Interviewer: What surface of the target does this antibody Fv cover?

Designer: The target is a DUF3883 domain-containing protein, possibly just one domain of it. The binder covers a strand and the helix that follows, plus a few neighboring residues, a patch that mixes nonpolar and charged side chains. Every structure and outcome here is a computed prediction, not a laboratory measurement.

Interviewer: The target sequence is: SENESNFGFPDYETRKKIEDAAVAYVRQHYQGLGYRVDSKETQNVGYDLEVADSSTGEIVGRVEVKGTSQQVPAFYITRNERSSAQVLDAWKLAIVTNAIDEPTMQILSADEMEAAFEFTEIAWRCLPR

The starting design, numbered sequentially along each chain, is: VH: EVQLQQSGPELVKPGASVKMSCKASGYTIDKSFLHWVKQKPGQGLEWIGYIYASFGVIKYNEKFKGKATLTSDKSSSTAYMELSSLTSEDSAVYYCARLSDEDYWGQGTLVTVSA VL: DIVMTQSPATLSVTPGDRVSLSCRASQSIINRLHWYRQKSHESPRLLIKYASTLVSGIPSRFSGSGSGSDFTLSINSVEPEDVGVYYCQNSLFGLATFGSGTKLEIK

The two are predicted to dock like this:
Amino acid sequence: SENESNFGFPDYETRKKIEDAAVAYVRQHYQGLGYRVDSKETQNVGYDLEVADSSTGEIVGRVEVKGTSQQVPAFYITRNERSSAQVLDAWKLAIVTNAIDEPTMQILSADEMEAAFEFTEIAWRCLPR
Amino acid sequence: EVQLQQSGPELVKPGASVKMSCKASGYTIDKSFLHWVKQKPGQGLEWIGYIYASFGVIKYNEKFKGKATLTSDKSSSTAYMELSSLTSEDSAVYYCARLSDEDYWGQGTLVTVSA
Amino acid sequence: DIVMTQSPATLSVTPGDRVSLSCRASQSIINRLHWYRQKSHESPRLLIKYASTLVSGIPSRFSGSGSGSDFTLSINSVEPEDVGVYYCQNSLFGLATFGSGTKLEIK
């Protein structure tokens, strides 16, 4: 069943391969539309790609990319990433499914992400007795 | 270019149902939020609900639960809204739209409920 | 439920006037507030998104301000073409709740 991957996290090498494929796909999409696309992955800014209008320089997207090798558009997001989505101008989520094979993509604003997905925390809350 | 083309005006009798359409071009209709908005003559905009078909997400303004039904068809790139048990209070222009960060509105469908 | 309250309901002005339209949310919506203008017999048109970002193609006499629950649309020199009804719209959590509108008229 396709749901067996939902019980655990892929190893680092597999996750990186999927991530790199997803980012490349999103970059190519925006470049194909004539936008300037800059990688921000190494600049500690809280998103992966910066998309700008080539003629005006206006930032039209601060894109966080989430990739999966599956067809189901499920992803993991940190609390900090989710919080940053609420305050960054022009923030977008790009979800890339089938990232390694024949990728497809959906793009959502922060509010659309909150409306479309259920968020399940996967950490323990520890209280004194 | 994103465009939303709505079906033509409807003249219907009280108690009947009407189903109107909103055809999208320039994007895949099931992969975005599509909102529906009511406007009675001379009155304000009233949100009916939205559909995001590929995620299976539909939400209605409580006032319109049981009155409006939202569906879509990916193969024809068309969204639909059906209004049931029509009364004169349902006479209005109805818009489909992509909102907020975007500005795409259909031209509106006029529904007139008349005996 | 977030309620959007607009004031005044009607504003009658002379061309060249500076005007301000108010929109209040019943709870904080951060900056998820958008302004539309609807001219007679037309679909609404987006003017300002995210409280203060002017939409491309909209004249610079329009500006937006505010955050949290209190928002203002300003027109620094009203022109006859600005006649219409102005709506604020909340988009927090993907919703699309509209205020009741402010009708702008020329005296």

Where does each chain sit?

Designer: Heavy-chain Phe33 lies against the target helix at Glu112, Ala115 and Ala116, while heavy-chain Tyr52 and Ser54 hydrogen-bond to Gln106 on the target strand. Light-chain Arg32 reaches target Gln86 and Asp111.

Interviewer: Gain, loss or no change from heavy-chain V57L, in CDR-H2?

Designer: No real change is predicted. Leucine rests on target Ala116 just as valine does, so the extra carbon seems to add little. The working design keeps valine.

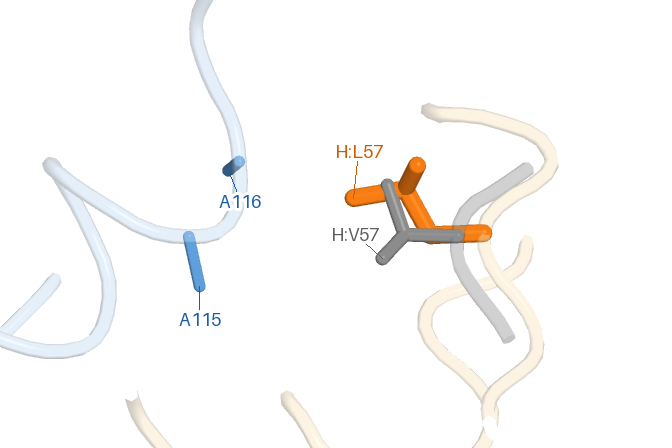
Heavy-chain V57L near target Ala115 and Ala116, with the old side chain gray, the new one orange and target residues blue. In every panel, a dashed line is a polar contact in that particular model; only those that persist from model to model count as bonds in the text.

Interviewer: Does heavy-chain K31L, in CDR-H1, reduce binding?

Designer: No, it increases predicted binding. Lysine lies against target Gln106 without forming a salt bridge, whereas leucine covers both Gln106 and Thr104. A branched nonpolar group probably suits this uncharged stretch of strand better. K31L enters the working design.

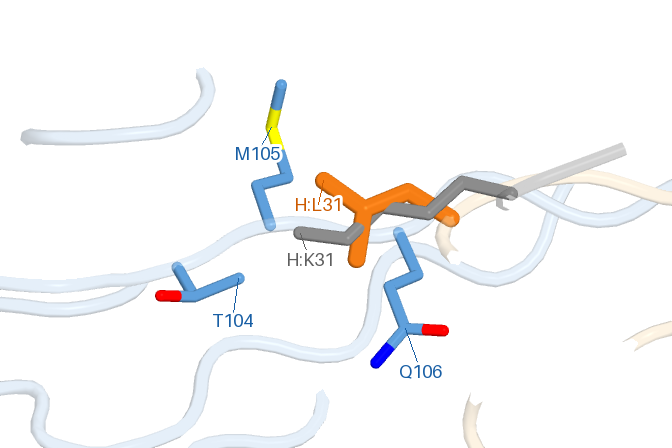
Heavy-chain K31L beside target Thr104, Met105 and Gln106.

Interviewer: Does light-chain R32P/Y50T, in CDR-L1 and CDR-L2, improve complementarity?

Designer: No, predicted binding worsens sharply, and the candidate cannot be placed reliably on the target. In the working design, light-chain Arg32 hydrogen-bonds to target Gln86 and forms a salt bridge with Asp111, while light-chain Tyr50 only grazes target Ser109. Proline cannot supply those bonds, making it the likelier cause, but the mutations are not separated. Both are dropped.

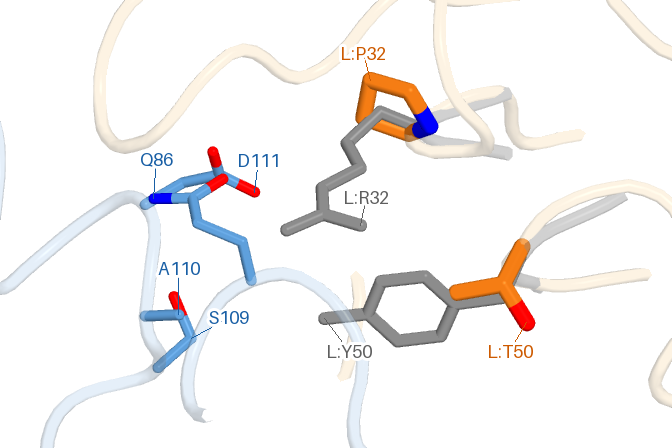
Light-chain R32P/Y50T laid onto the earlier design's pose, with target Gln86, Ser109, Ala110 and Asp111.

Interviewer: Gain, loss or no change from heavy-chain D101Y, in CDR-H3?

Designer: Essentially no change in the prediction. Aspartate forms a salt bridge with target Lys92. Tyrosine instead leans on Lys92, Ser109 and Glu112, hydrogen-bonding to the last. The trade appears even, and aspartate stays.

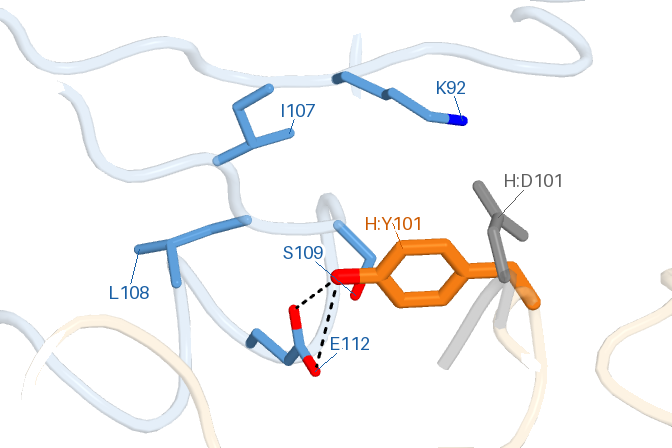
Heavy-chain D101Y among target Lys92, Ile107, Leu108, Ser109 and Glu112.

Interviewer: With heavy-chain Leu31 in place, does heavy-chain V57L reduce binding?

Designer: No, modelled binding holds. Either side chain meets target Ala116. Nearby, heavy-chain Phe55 picks up target Ala116 and lets go of Gln106, with no net benefit. Valine remains.

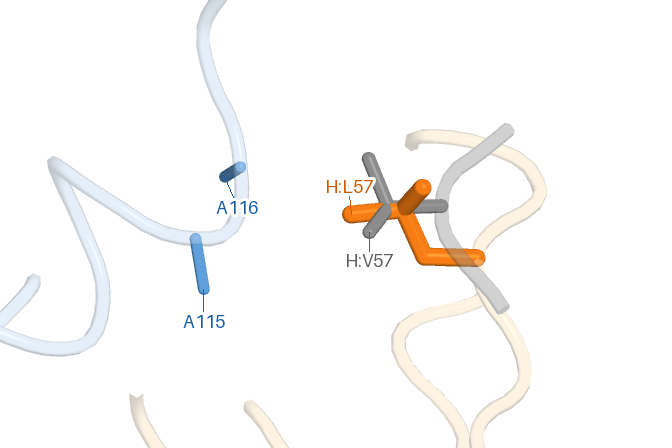
Heavy-chain V57L next to target Ala115 and Ala116.

Interviewer: Does heavy-chain F55I, in CDR-H2, improve complementarity?

Designer: Yes, predicted binding improves. Phenylalanine touches target Pro73, Ile95, Gln106 and Phe117. Isoleucine keeps Pro73 and Phe117, gives up the others and adds Ala116. A compact branched side chain may settle into this nonpolar patch more easily than a broad ring. F55I is carried forward.

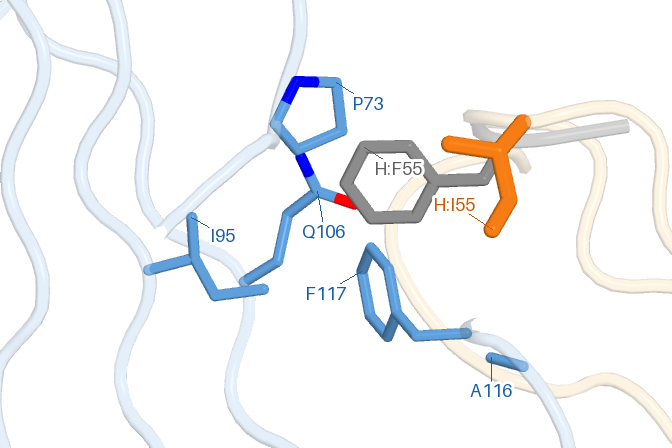
Heavy-chain F55I with target Pro73, Ile95, Gln106, Ala116 and Phe117.

Interviewer: Gain, loss or no change from light-chain F93K, in CDR-L3?

Designer: No appreciable change is computed. Phenylalanine by now only brushes target Asp111 and Ala115. Lysine makes a backbone hydrogen bond to Asp111, but its positive charge forms no salt bridge there. The mutation is left out.

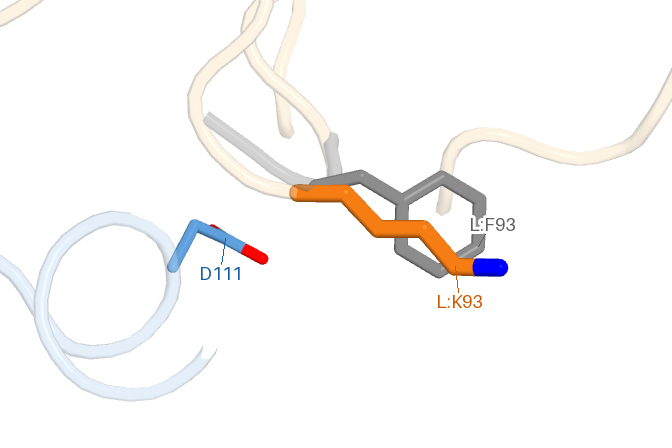
Light-chain F93K beside target Asp111.

Interviewer: Now that heavy-chain Ile55 is present, does heavy-chain D101Y reduce binding?

Designer: No, binding is expected to hold. Tyrosine again lies on target Ser109 and hydrogen-bonds to Glu112, this time without touching Lys92. The aspartate's salt bridge seems replaceable, but this candidate offers no advantage and is set aside.

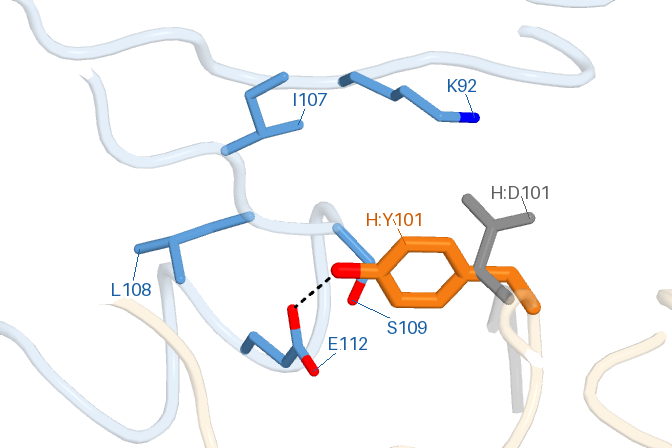
Heavy-chain D101Y shown with target Lys92, Ile107, Leu108, Ser109 and Glu112.

Interviewer: Does heavy-chain D101L with light-chain F93G improve complementarity?

Designer: Yes, modelled binding improves. Leucine trades the salt bridge for packing against target Lys92, Ile107, Leu108 and Ser109, and heavy-chain Ser100 gains a hydrogen bond to target Ser109. Glycine replaces a loosely touching ring and makes a backbone hydrogen bond to target Asp111.

Leucine may fit against the strand better than aspartate or tyrosine, and glycine may let its loop relax. Neither is tried alone, so the credit belongs to the pair. Both join the working design.

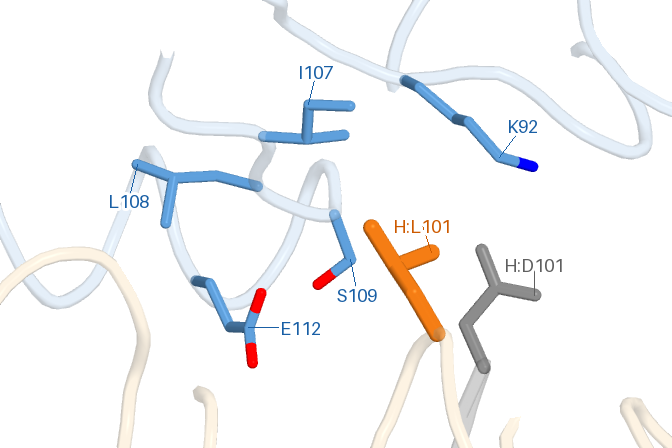
Heavy-chain D101L among target Lys92, Ile107, Leu108, Ser109 and Glu112.

Interviewer: Gain, loss or no change from heavy-chain F33V, in CDR-H1?

Designer: A large predicted loss. The ring spans target Leu108, Glu112, Ala115 and Ala116, while valine reaches only Glu112. The hydrogen bonds from heavy-chain Ser100 and light-chain Gly93 also disappear, suggesting that the ring helps seat the neighboring loops. Phenylalanine stays.

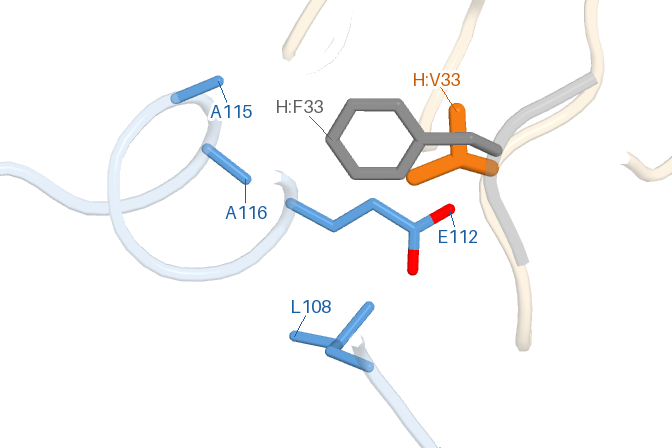
Heavy-chain F33V facing target Leu108, Glu112, Ala115 and Ala116.

Interviewer: Does heavy-chain S54P, in CDR-H2, reduce binding?

Designer: Yes, it reduces predicted binding. Serine hydrogen-bonds to target Gln106. Proline touches Gln106 and Pro73, but has no hydrogen bond donor and restricts the backbone. Farther off, heavy-chain Ser100 loses its bond to target Ser109, and light-chain Arg32 its bond to the backbone of target Gln86. The added packing apparently cannot compensate, so serine is retained.

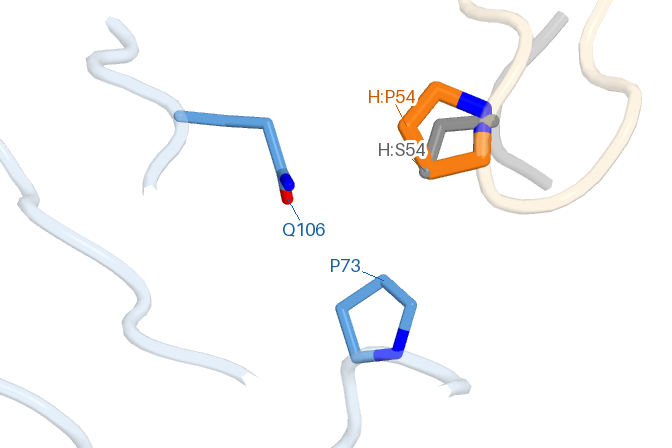
Heavy-chain S54P beside target Pro73 and Gln106.

Interviewer: Does heavy-chain F33A with light-chain L92V, in CDR-L3, improve complementarity?

Designer: No, computed binding is far worse. Alanine gives up the ring's packing and scarcely reaches target Glu112. Heavy-chain Leu31 shifts along the target strand to Met105 and Ile107, and heavy-chain Tyr52 loses its bond to target Gln106. At light-chain position 92, leucine and valine alike only skim target Asp111. Given the F33V result, the missing ring is the probable cause, though this pair cannot prove it. Neither mutation is kept.

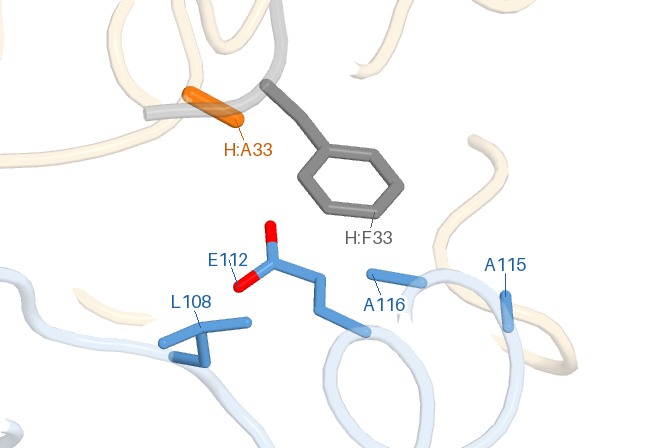
Heavy-chain F33A facing target Leu108, Glu112, Ala115 and Ala116.

Interviewer: Gain, loss or no change from heavy-chain L31E/S54N?

Designer: A large loss in the prediction. Glutamate replaces leucine's packing on target Thr104 and Gln106 with glancing contacts along the strand. Asparagine touches Gln106 but lacks serine's hydrogen bond. The result is consistent with position 31 preferring an uncharged side chain and position 54 preferring serine, but the blame cannot be divided. The working design stands.

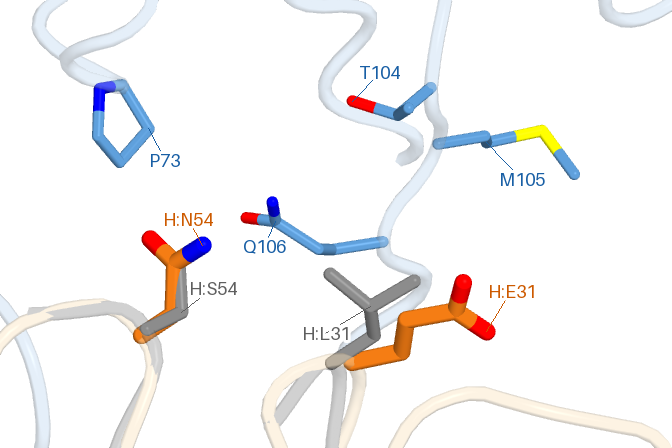
Heavy-chain L31E/S54N with target Pro73, Thr104, Met105 and Gln106.

Interviewer: Does light-chain L92F, in CDR-L3, reduce binding?

Designer: No, predicted binding holds. Like leucine, phenylalanine hardly meets target Asp111, so the position seems peripheral. Heavy-chain Leu101 loses contact with target Lys92 at no evident cost. Light-chain Leu92 stays.

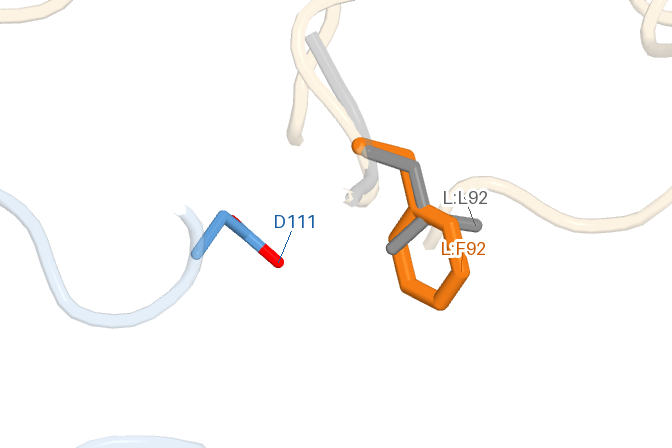
Light-chain L92F near target Asp111.

Interviewer: Which design comes out best overall?

Designer: The one carrying heavy-chain K31L/F55I/D101L and light-chain F93G. It is predicted to bind far better than the starting design, and its interface is modelled with confidence.

Its sequence is: VH: EVQLQQSGPELVKPGASVKMSCKASGYTIDLSFLHWVKQKPGQGLEWIGYIYASIGVIKYNEKFKGKATLTSDKSSSTAYMELSSLTSEDSAVYYCARLSLEDYWGQGTLVTVSA VL: DIVMTQSPATLSVTPGDRVSLSCRASQSIINRLHWYRQKSHESPRLLIKYASTLVSGIPSRFSGSGSGSDFTLSINSVEPEDVGVYYCQNSLGGLATFGSGTKLEIK

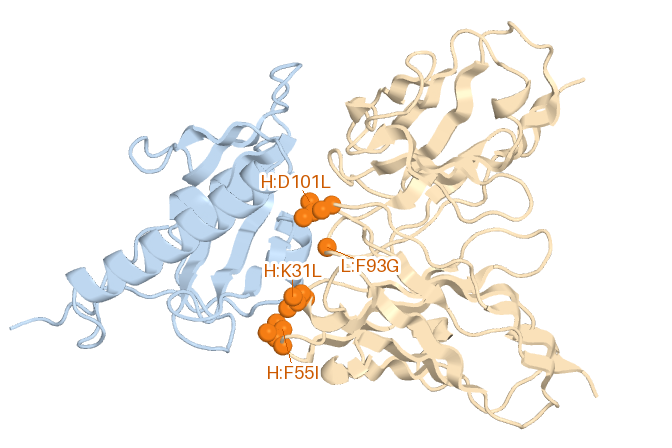
The final complex, with the target pale blue, the binder pale orange and side chains that differ from the start as orange spheres.

Interviewer: What does this target want from a binder?

Designer: The predictions favor a large nonpolar side chain, here phenylalanine, at heavy-chain position 33, spanning target Leu108 and the helix. Around it they favor branched nonpolar residues on the heavy chain: Leu31 on target Thr104 and Gln106, and Ile55 on target Pro73, Ala116 and Phe117. Heavy-chain Leu101, against target Ile107 to Ser109, is favored together with light-chain Gly93.

Polar contacts complete the modelled interface. Heavy-chain Tyr52 and Ser54 hydrogen-bond to target Gln106, heavy-chain Ser100 to target Ser109, and light-chain Arg32 pairs its positive charge with target Asp111 while bonding to Gln86.

Extra bulk at heavy-chain 57 or light-chain 92 brings no predicted benefit. The predictions argue against shrinking heavy-chain Phe33 or putting proline at heavy-chain 54. On evidence from paired mutations only, they also discourage removing light-chain Arg32 or placing a negative charge at heavy-chain 31.